Side-chain changes in a nanobody against a YD repeat-containing protein

The target is a YD repeat-containing protein from Bacillales.

Target sequence: MAVFVLMLKEFEDEERVVYQYGPNEDLMGRIEYDKKNGVINQLSQIDSQEFADEFFFKRAGRRLSRMIIKENQNFVDRTTIES

Starting nanobody, numbered sequentially along the chain: QVQLVESGGGLVQAGGSLRLSCAASGLVSRIRLMAWFRRAPGKEREFVAAINWRDGTTYYADSVKGRFTISRDHAKNTVSLQMNSLRPEDTAVYYCAASLIIIQLLYDAEDFFQYWGQGTRVTVSA

All structures and binding effects here are predictions, so experiments might show something different.

The first step, I101V, trims a methyl group from Ile101 in CDR3, the nanobody's third binding loop. The starting design has no reliable placement on the target, so its residues have no contacts to describe. Predicted affinity holds about level. The valine variant is no more clearly placed, and the start remains the parent sequence, the best design so far and the base for each new mutation.

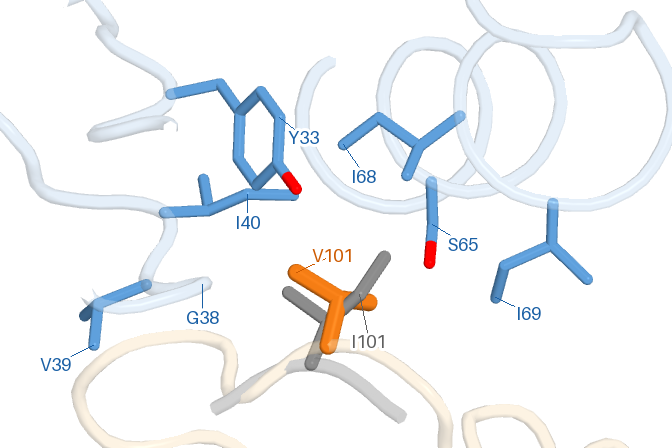
I101V near target Ile40, Ile68 and Ile69, with the old side chain gray, the new one orange and target residues blue. Only one of the repeated predictions is pictured each time, with dashes for its possible hydrogen bonds; some don't hold up in repeat predictions, and the text doesn't count them.

R32L replaces Arg32 of CDR1, whose partners are unknown, with an uncharged leucine. Computed binding is essentially unchanged. The complex stays uncertain, and the parent sequence keeps its arginine.

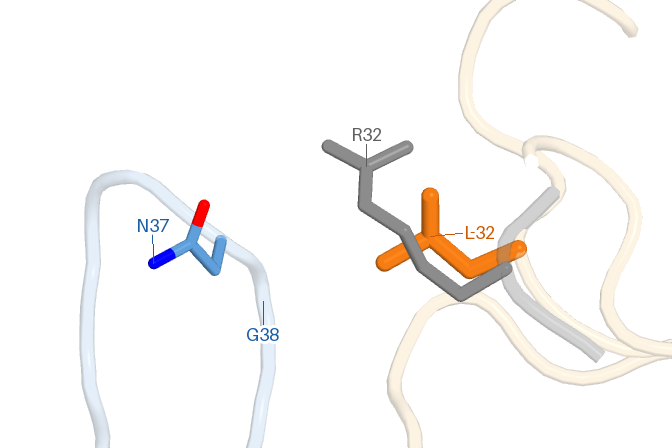
R32L beside target Asn37 and Gly38.

Back in CDR3, L100F exchanges Leu100, also without defined contacts, for an aromatic ring. The two designs come out about even in the prediction. The larger side chain does not settle the nanobody into place, and Leu100 stays.

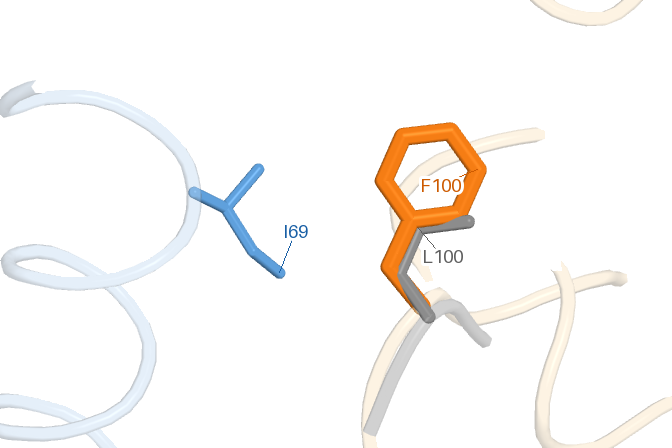
L100F next to target Ile69.

I102L moves the branch point of Ile102, another CDR3 residue with no assigned partner. Predicted affinity stays much the same, and the mutation is not kept. This variant does have a defined position, however: Leu102 rests against target Val39, and its backbone hydrogen-bonds to the backbones of target Gly38 and Ile40, as neighboring strands do in a sheet.

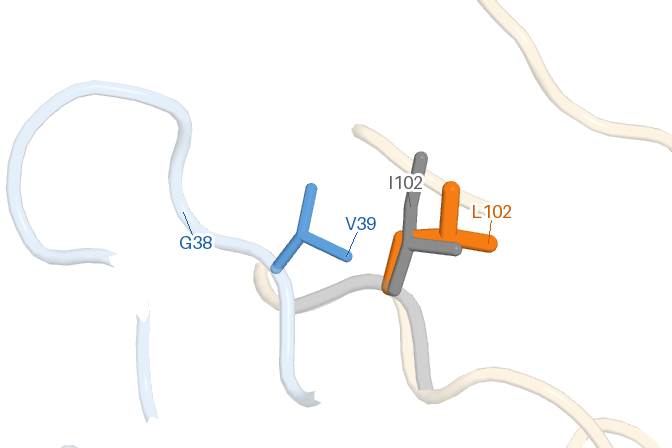
I102L with target Gly38 and Val39.

I101Y puts a tyrosine in place of the nanobody's still unplaced Ile101. Computed binding goes down, so isoleucine is retained. The ring may be too bulky, though there are no dependable contacts to confirm it.

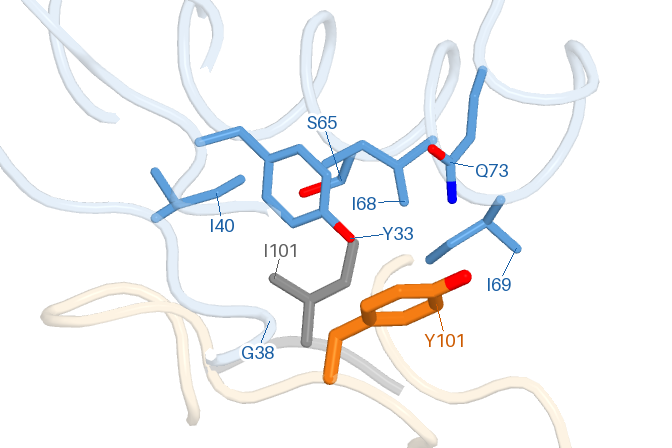
I101Y among target Tyr33, Ile40, Ile68 and Ile69.

A109D gives a negative charge to CDR3 at Ala109, which has no established contacts. Predicted affinity rises, and this variant becomes the parent sequence. The nanobody now sits in a defined position, with Asp109 forming a salt bridge to Lys58 on a target helix. That charge pair, impossible for alanine, probably helps anchor the loop.

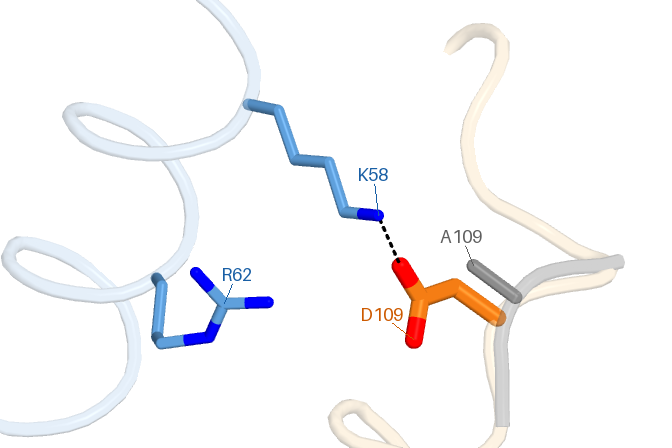
A109D with target Lys58 and Arg62.

F112Y adds a hydroxyl to nanobody Phe112, whose ring lies against target Lys58 and Arg62. The variant comes out behind in the prediction and is dropped. Its placement is uncertain. The ring probably rests on the hydrocarbon stems of those charged residues, where a hydroxyl may lack room or a hydrogen-bond partner.

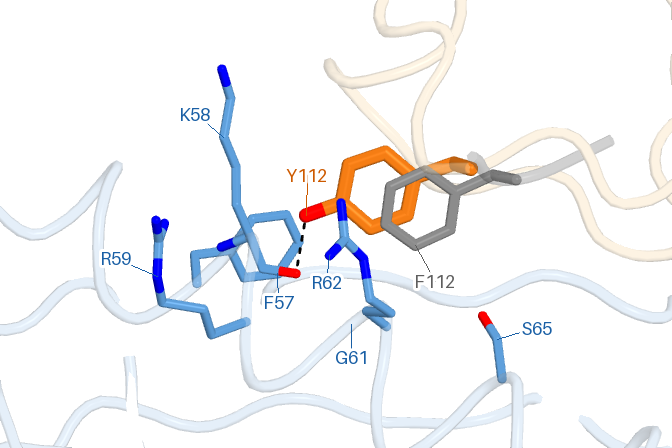
F112Y near target Lys58, Gly61 and Arg62.

The next step combines I103E, D109T and F112L. In the parent sequence, Ile103 touches target Ile40 and Phe57, Asp109 pairs with target Lys58, and Phe112 leans on target Lys58 and Arg62. Predicted affinity falls, and none of the three is kept. No clear binding mode remains. Placing a charge on a nonpolar patch, losing a salt bridge and removing a ring could each contribute.

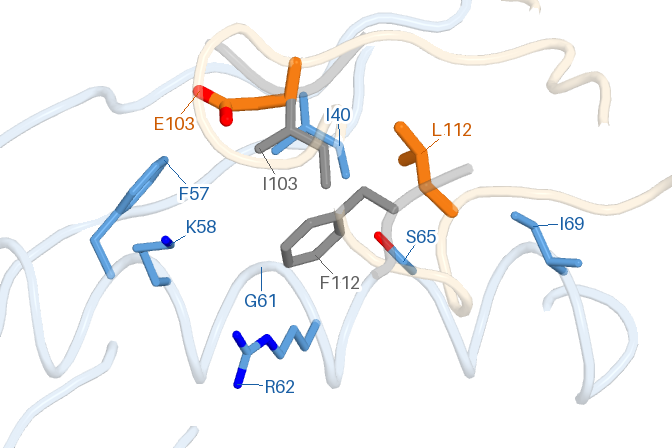
I103E and F112L with target Ile40, Phe57, Lys58 and Arg62.

I103L alone changes only the branching of the nanobody side chain that meets target Ile40 and Phe57. Computed binding goes down, and Ile103 stays. The leucine variant cannot be placed reliably. Since the two residues are similarly greasy, shape seems to matter here.

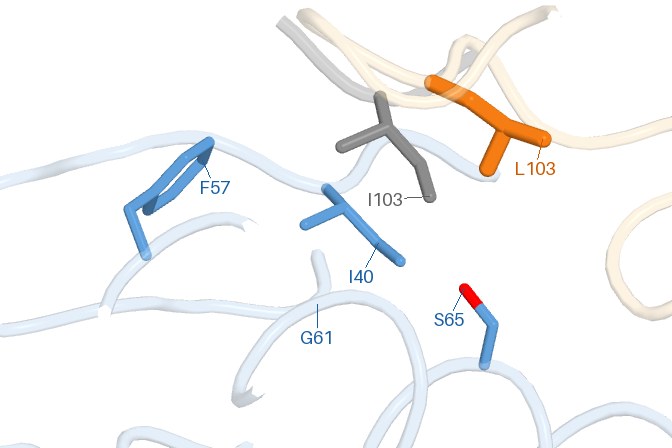
I103L facing target Ile40 and Phe57.

R54K, I103T and D109T come together. Arg54, in CDR2, only grazes target Lys36 and Asn37, while Ile103 covers target Ile40 and Phe57 and Asp109 bridges to target Lys58. This set comes out behind in the prediction and is discarded. The complex is poorly defined. The lost charge pair and reduced nonpolar surface are plausible causes, but the mutations cannot be judged separately.

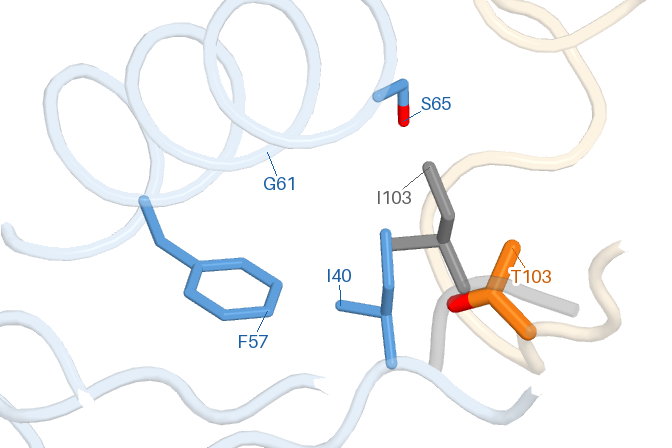
I103T near target Ile40 and Phe57.

I103H offers target Ile40 and Phe57 a flat, polar ring in place of nanobody Ile103. Predicted affinity is about the same, so the parent sequence stands. His103 touches the same pair, but the nanobody shifts. Its Ile101 trades target Ile40 for Tyr33, its Leu105 and Leu106 reach target Phe57 and Gly61 respectively, and its Gln104 loses hydrogen bonds to the backbone of target Ile40 and Gln42. The gains may roughly offset the losses.

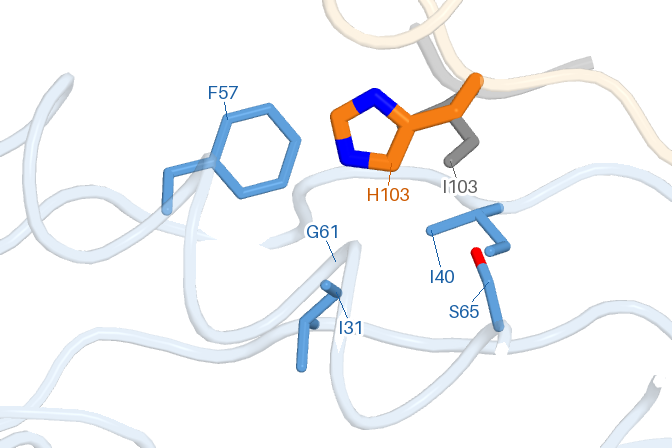
I103H with target Ile31, Ile40 and Phe57.

N52L, I103Y and Q104G span two nanobody loops. Asn52 in CDR2 has no consistent partner, and Ile103 meets target Ile40 and Phe57. Gln104 pairs backbones with target Ile40, touches target Asn41 and hydrogen-bonds to the backbone of target Gln42. Computed binding goes down, and the set is left behind. No trustworthy placement emerges. Tyrosine might crowd the patch and glycine might loosen the strand, although neither effect is isolated.

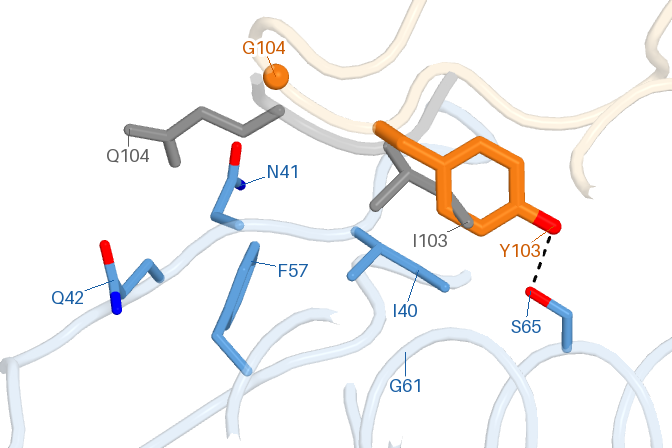
I103Y and Q104G beside target Ile40, Asn41, Gln42 and Phe57.

I101T introduces a hydroxyl at nanobody Ile101, which in this parent sequence nestles among target Ile40, Ser65, Ile68 and Ile69. Predicted affinity falls sharply, and the mutation is rejected. The variant has no well-defined position. Threonine keeps the branching near the backbone, so the likely problem is a polar group in a mostly hydrophobic pocket.

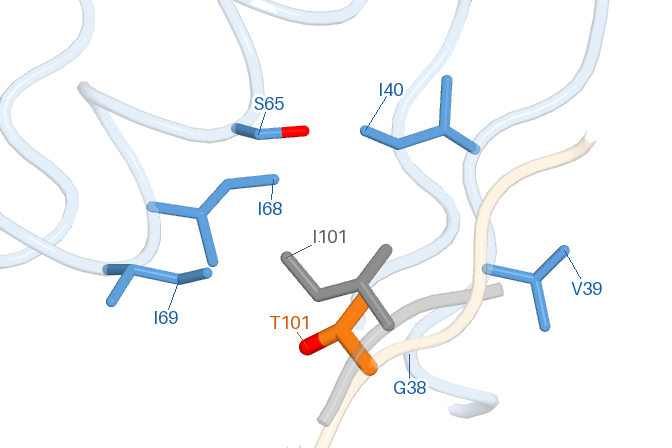
I101T among target Ile40, Ser65, Ile68 and Ile69.

I101V, I103V and D111E shorten two CDR3 side chains and lengthen a third. Ile101 occupies the pocket just described, Ile103 contacts target Ile40 and Phe57, and Asp111 forms a salt bridge with target Arg62. The combination comes out ahead in the prediction and becomes the parent sequence. Both valines keep their hydrophobic partners, though Val101 no longer touches target Ser65, and Glu111 bridges to both Lys58 and Arg62 of the target. A neater fit or the acid's longer reach could be responsible, but this step cannot tell them apart.

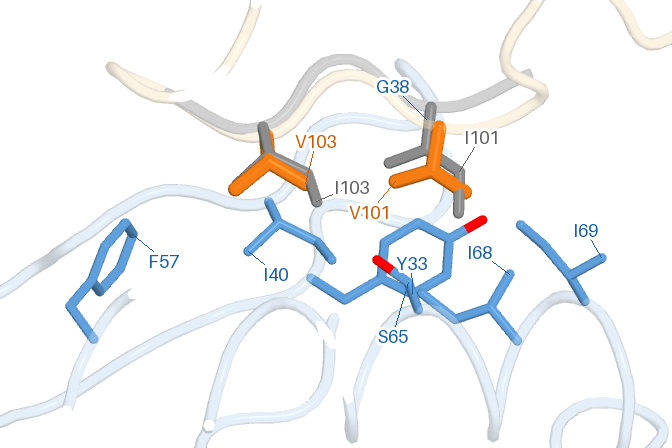
I101V and I103V with target Ile40, Phe57, Ile68 and Ile69.

F112W enlarges the ring of nanobody Phe112, now lying over target Lys58, Gly61 and Arg62. Computed binding goes down steeply, so phenylalanine stays. Trp112 touches the same residues, but nanobody Glu111 loses its bridge to target Lys58, and nanobody Gln104 parts from target Asn41. Together with the tyrosine result, this suggests that the hollow over the target's glycine has little room beyond a phenyl ring.

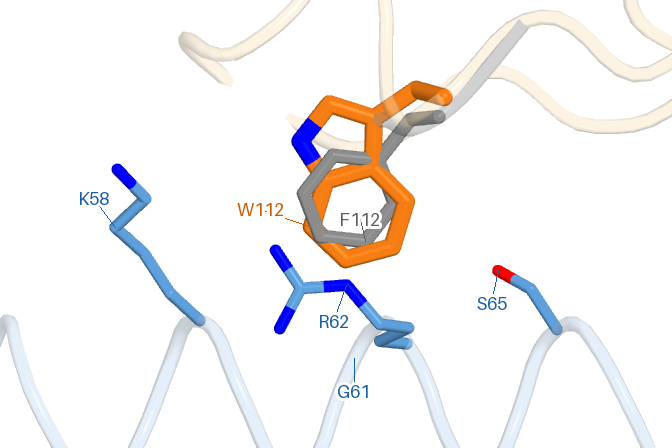
F112W against target Lys58, Gly61 and Arg62.

S99A removes the hydroxyl from Ser99, near the base of CDR3 and without lasting contact to the target. Predicted affinity rises substantially, and the mutation joins the parent sequence. Ala99 has no steady partner either, but nanobody Leu105 now rests on target Phe57. The effect is probably indirect, perhaps through loop shape, and that contact may not explain its full size.

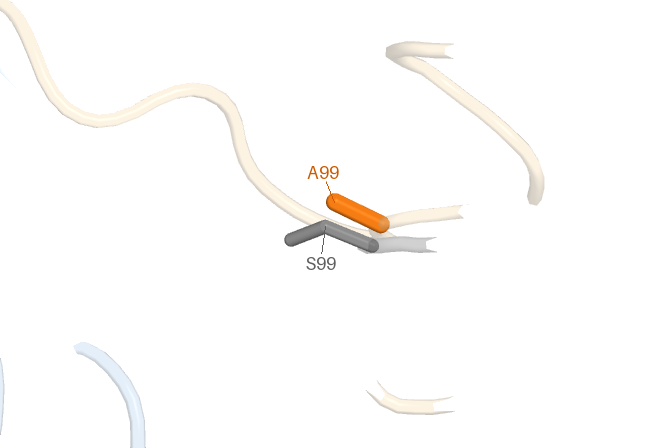
S99A, with no target residue close enough to be drawn.

V101I restores a methyl group to nanobody Val101, which sits against target Ile40, Ile68 and Ile69. The variant comes out behind in the prediction, and valine is retained. Ile101 has the same partners, but other contacts rearrange. Nanobody Arg32 gains a hydrogen bond to the backbone of target Asn37, and nanobody Leu100 leaves target Ile69. Nanobody Glu111 settles against target Arg62 while losing its bridge to target Lys58. The extra bulk may nudge a seated loop, which could explain why the two residues tied in the poorly placed starting design.

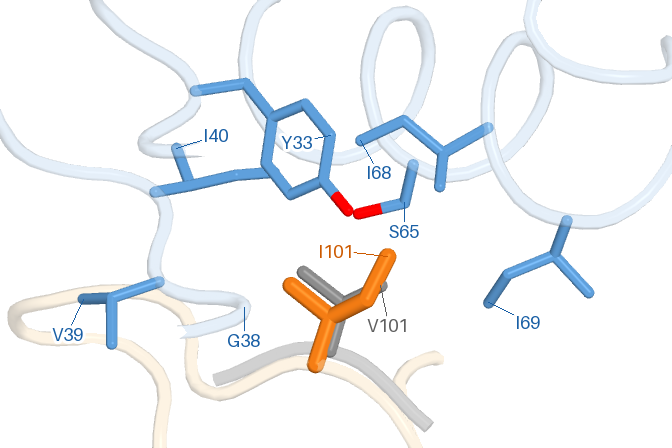
V101I among target Ile40, Ile68 and Ile69.

Y107I swaps CDR3's Tyr107, which has no persistent target contact, for a smaller aliphatic residue. Computed binding goes up, making this the parent sequence. Ile107 also lacks a steady partner, and nanobody Gln104 loses its contact with target Asn41 and its hydrogen bond to target Gln42. The contacts do not explain the gain.

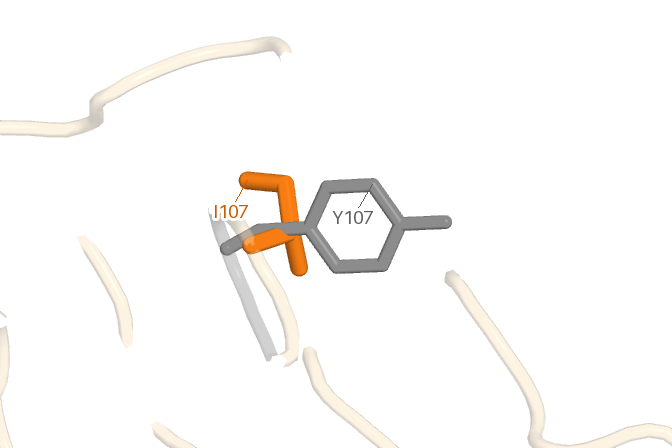
Y107I, with no target residue within drawing range.

E111D shortens nanobody Glu111, which forms salt bridges with target Lys58 and Arg62 and also lies along the arginine. Predicted affinity hardly moves, and glutamate stays. Asp111 keeps both bridges, although it no longer lies along the arginine, and nanobody Arg54 loses a hydrogen bond to the backbone of target Lys36. In this setting, charge appears to matter more than length.

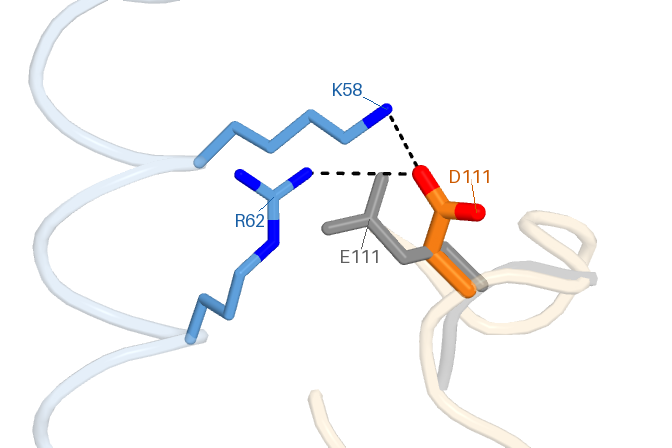
E111D with target Lys58 and Arg62.

The best design overall carries S99A, I101V, I103V, Y107I, A109D and D111E, all in CDR3. It comes out far ahead of the start in the prediction, with a confidently modelled interface.

Its sequence is: QVQLVESGGGLVQAGGSLRLSCAASGLVSRIRLMAWFRRAPGKEREFVAAINWRDGTTYYADSVKGRFTISRDHAKNTVSLQMNSLRPEDTAVYYCAAALVIVQLLIDDEEFFQYWGQGTRVTVSA

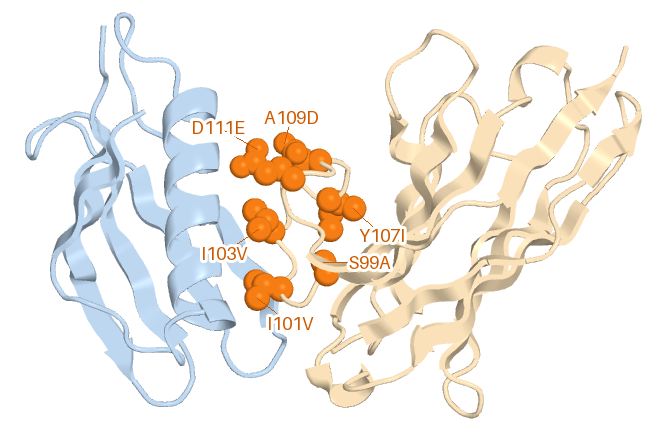
The whole final complex, with the target pale blue, the nanobody pale orange and side chains that differ from the start as orange spheres.

Against this target, the predictions favor a CDR3 that pairs with a strand and covers the helical surface beside it. Nanobody Ile102 and Gln104 supply the backbone hydrogen bonds to the strand carrying target Gly38 and Ile40. Compact hydrophobic side chains suit the neighboring positions, with Val101 against target Ile40, Ile68 and Ile69, and Val103 against target Ile40 and Phe57. Nanobody Leu105 and Leu106 also cover target Phe57, while nanobody Leu100 and Gln114 meet target Ile69. For target Lys58 and Arg62, the predictions favor a binder with aspartate at 109, either acid at 111 and phenylalanine at 112. Away from direct contact, they prefer alanine at 99 and isoleucine at 107.

In the nanobody, the predictions argue against threonine or tyrosine at 101, and even isoleucine in the refined loop, as well as tyrosine or tryptophan at 112. At 103, leucine is disfavored and histidine is tolerated with a shift in position. Glutamate, threonine and tyrosine there lose only in combination with other mutations, so the case against them is less certain.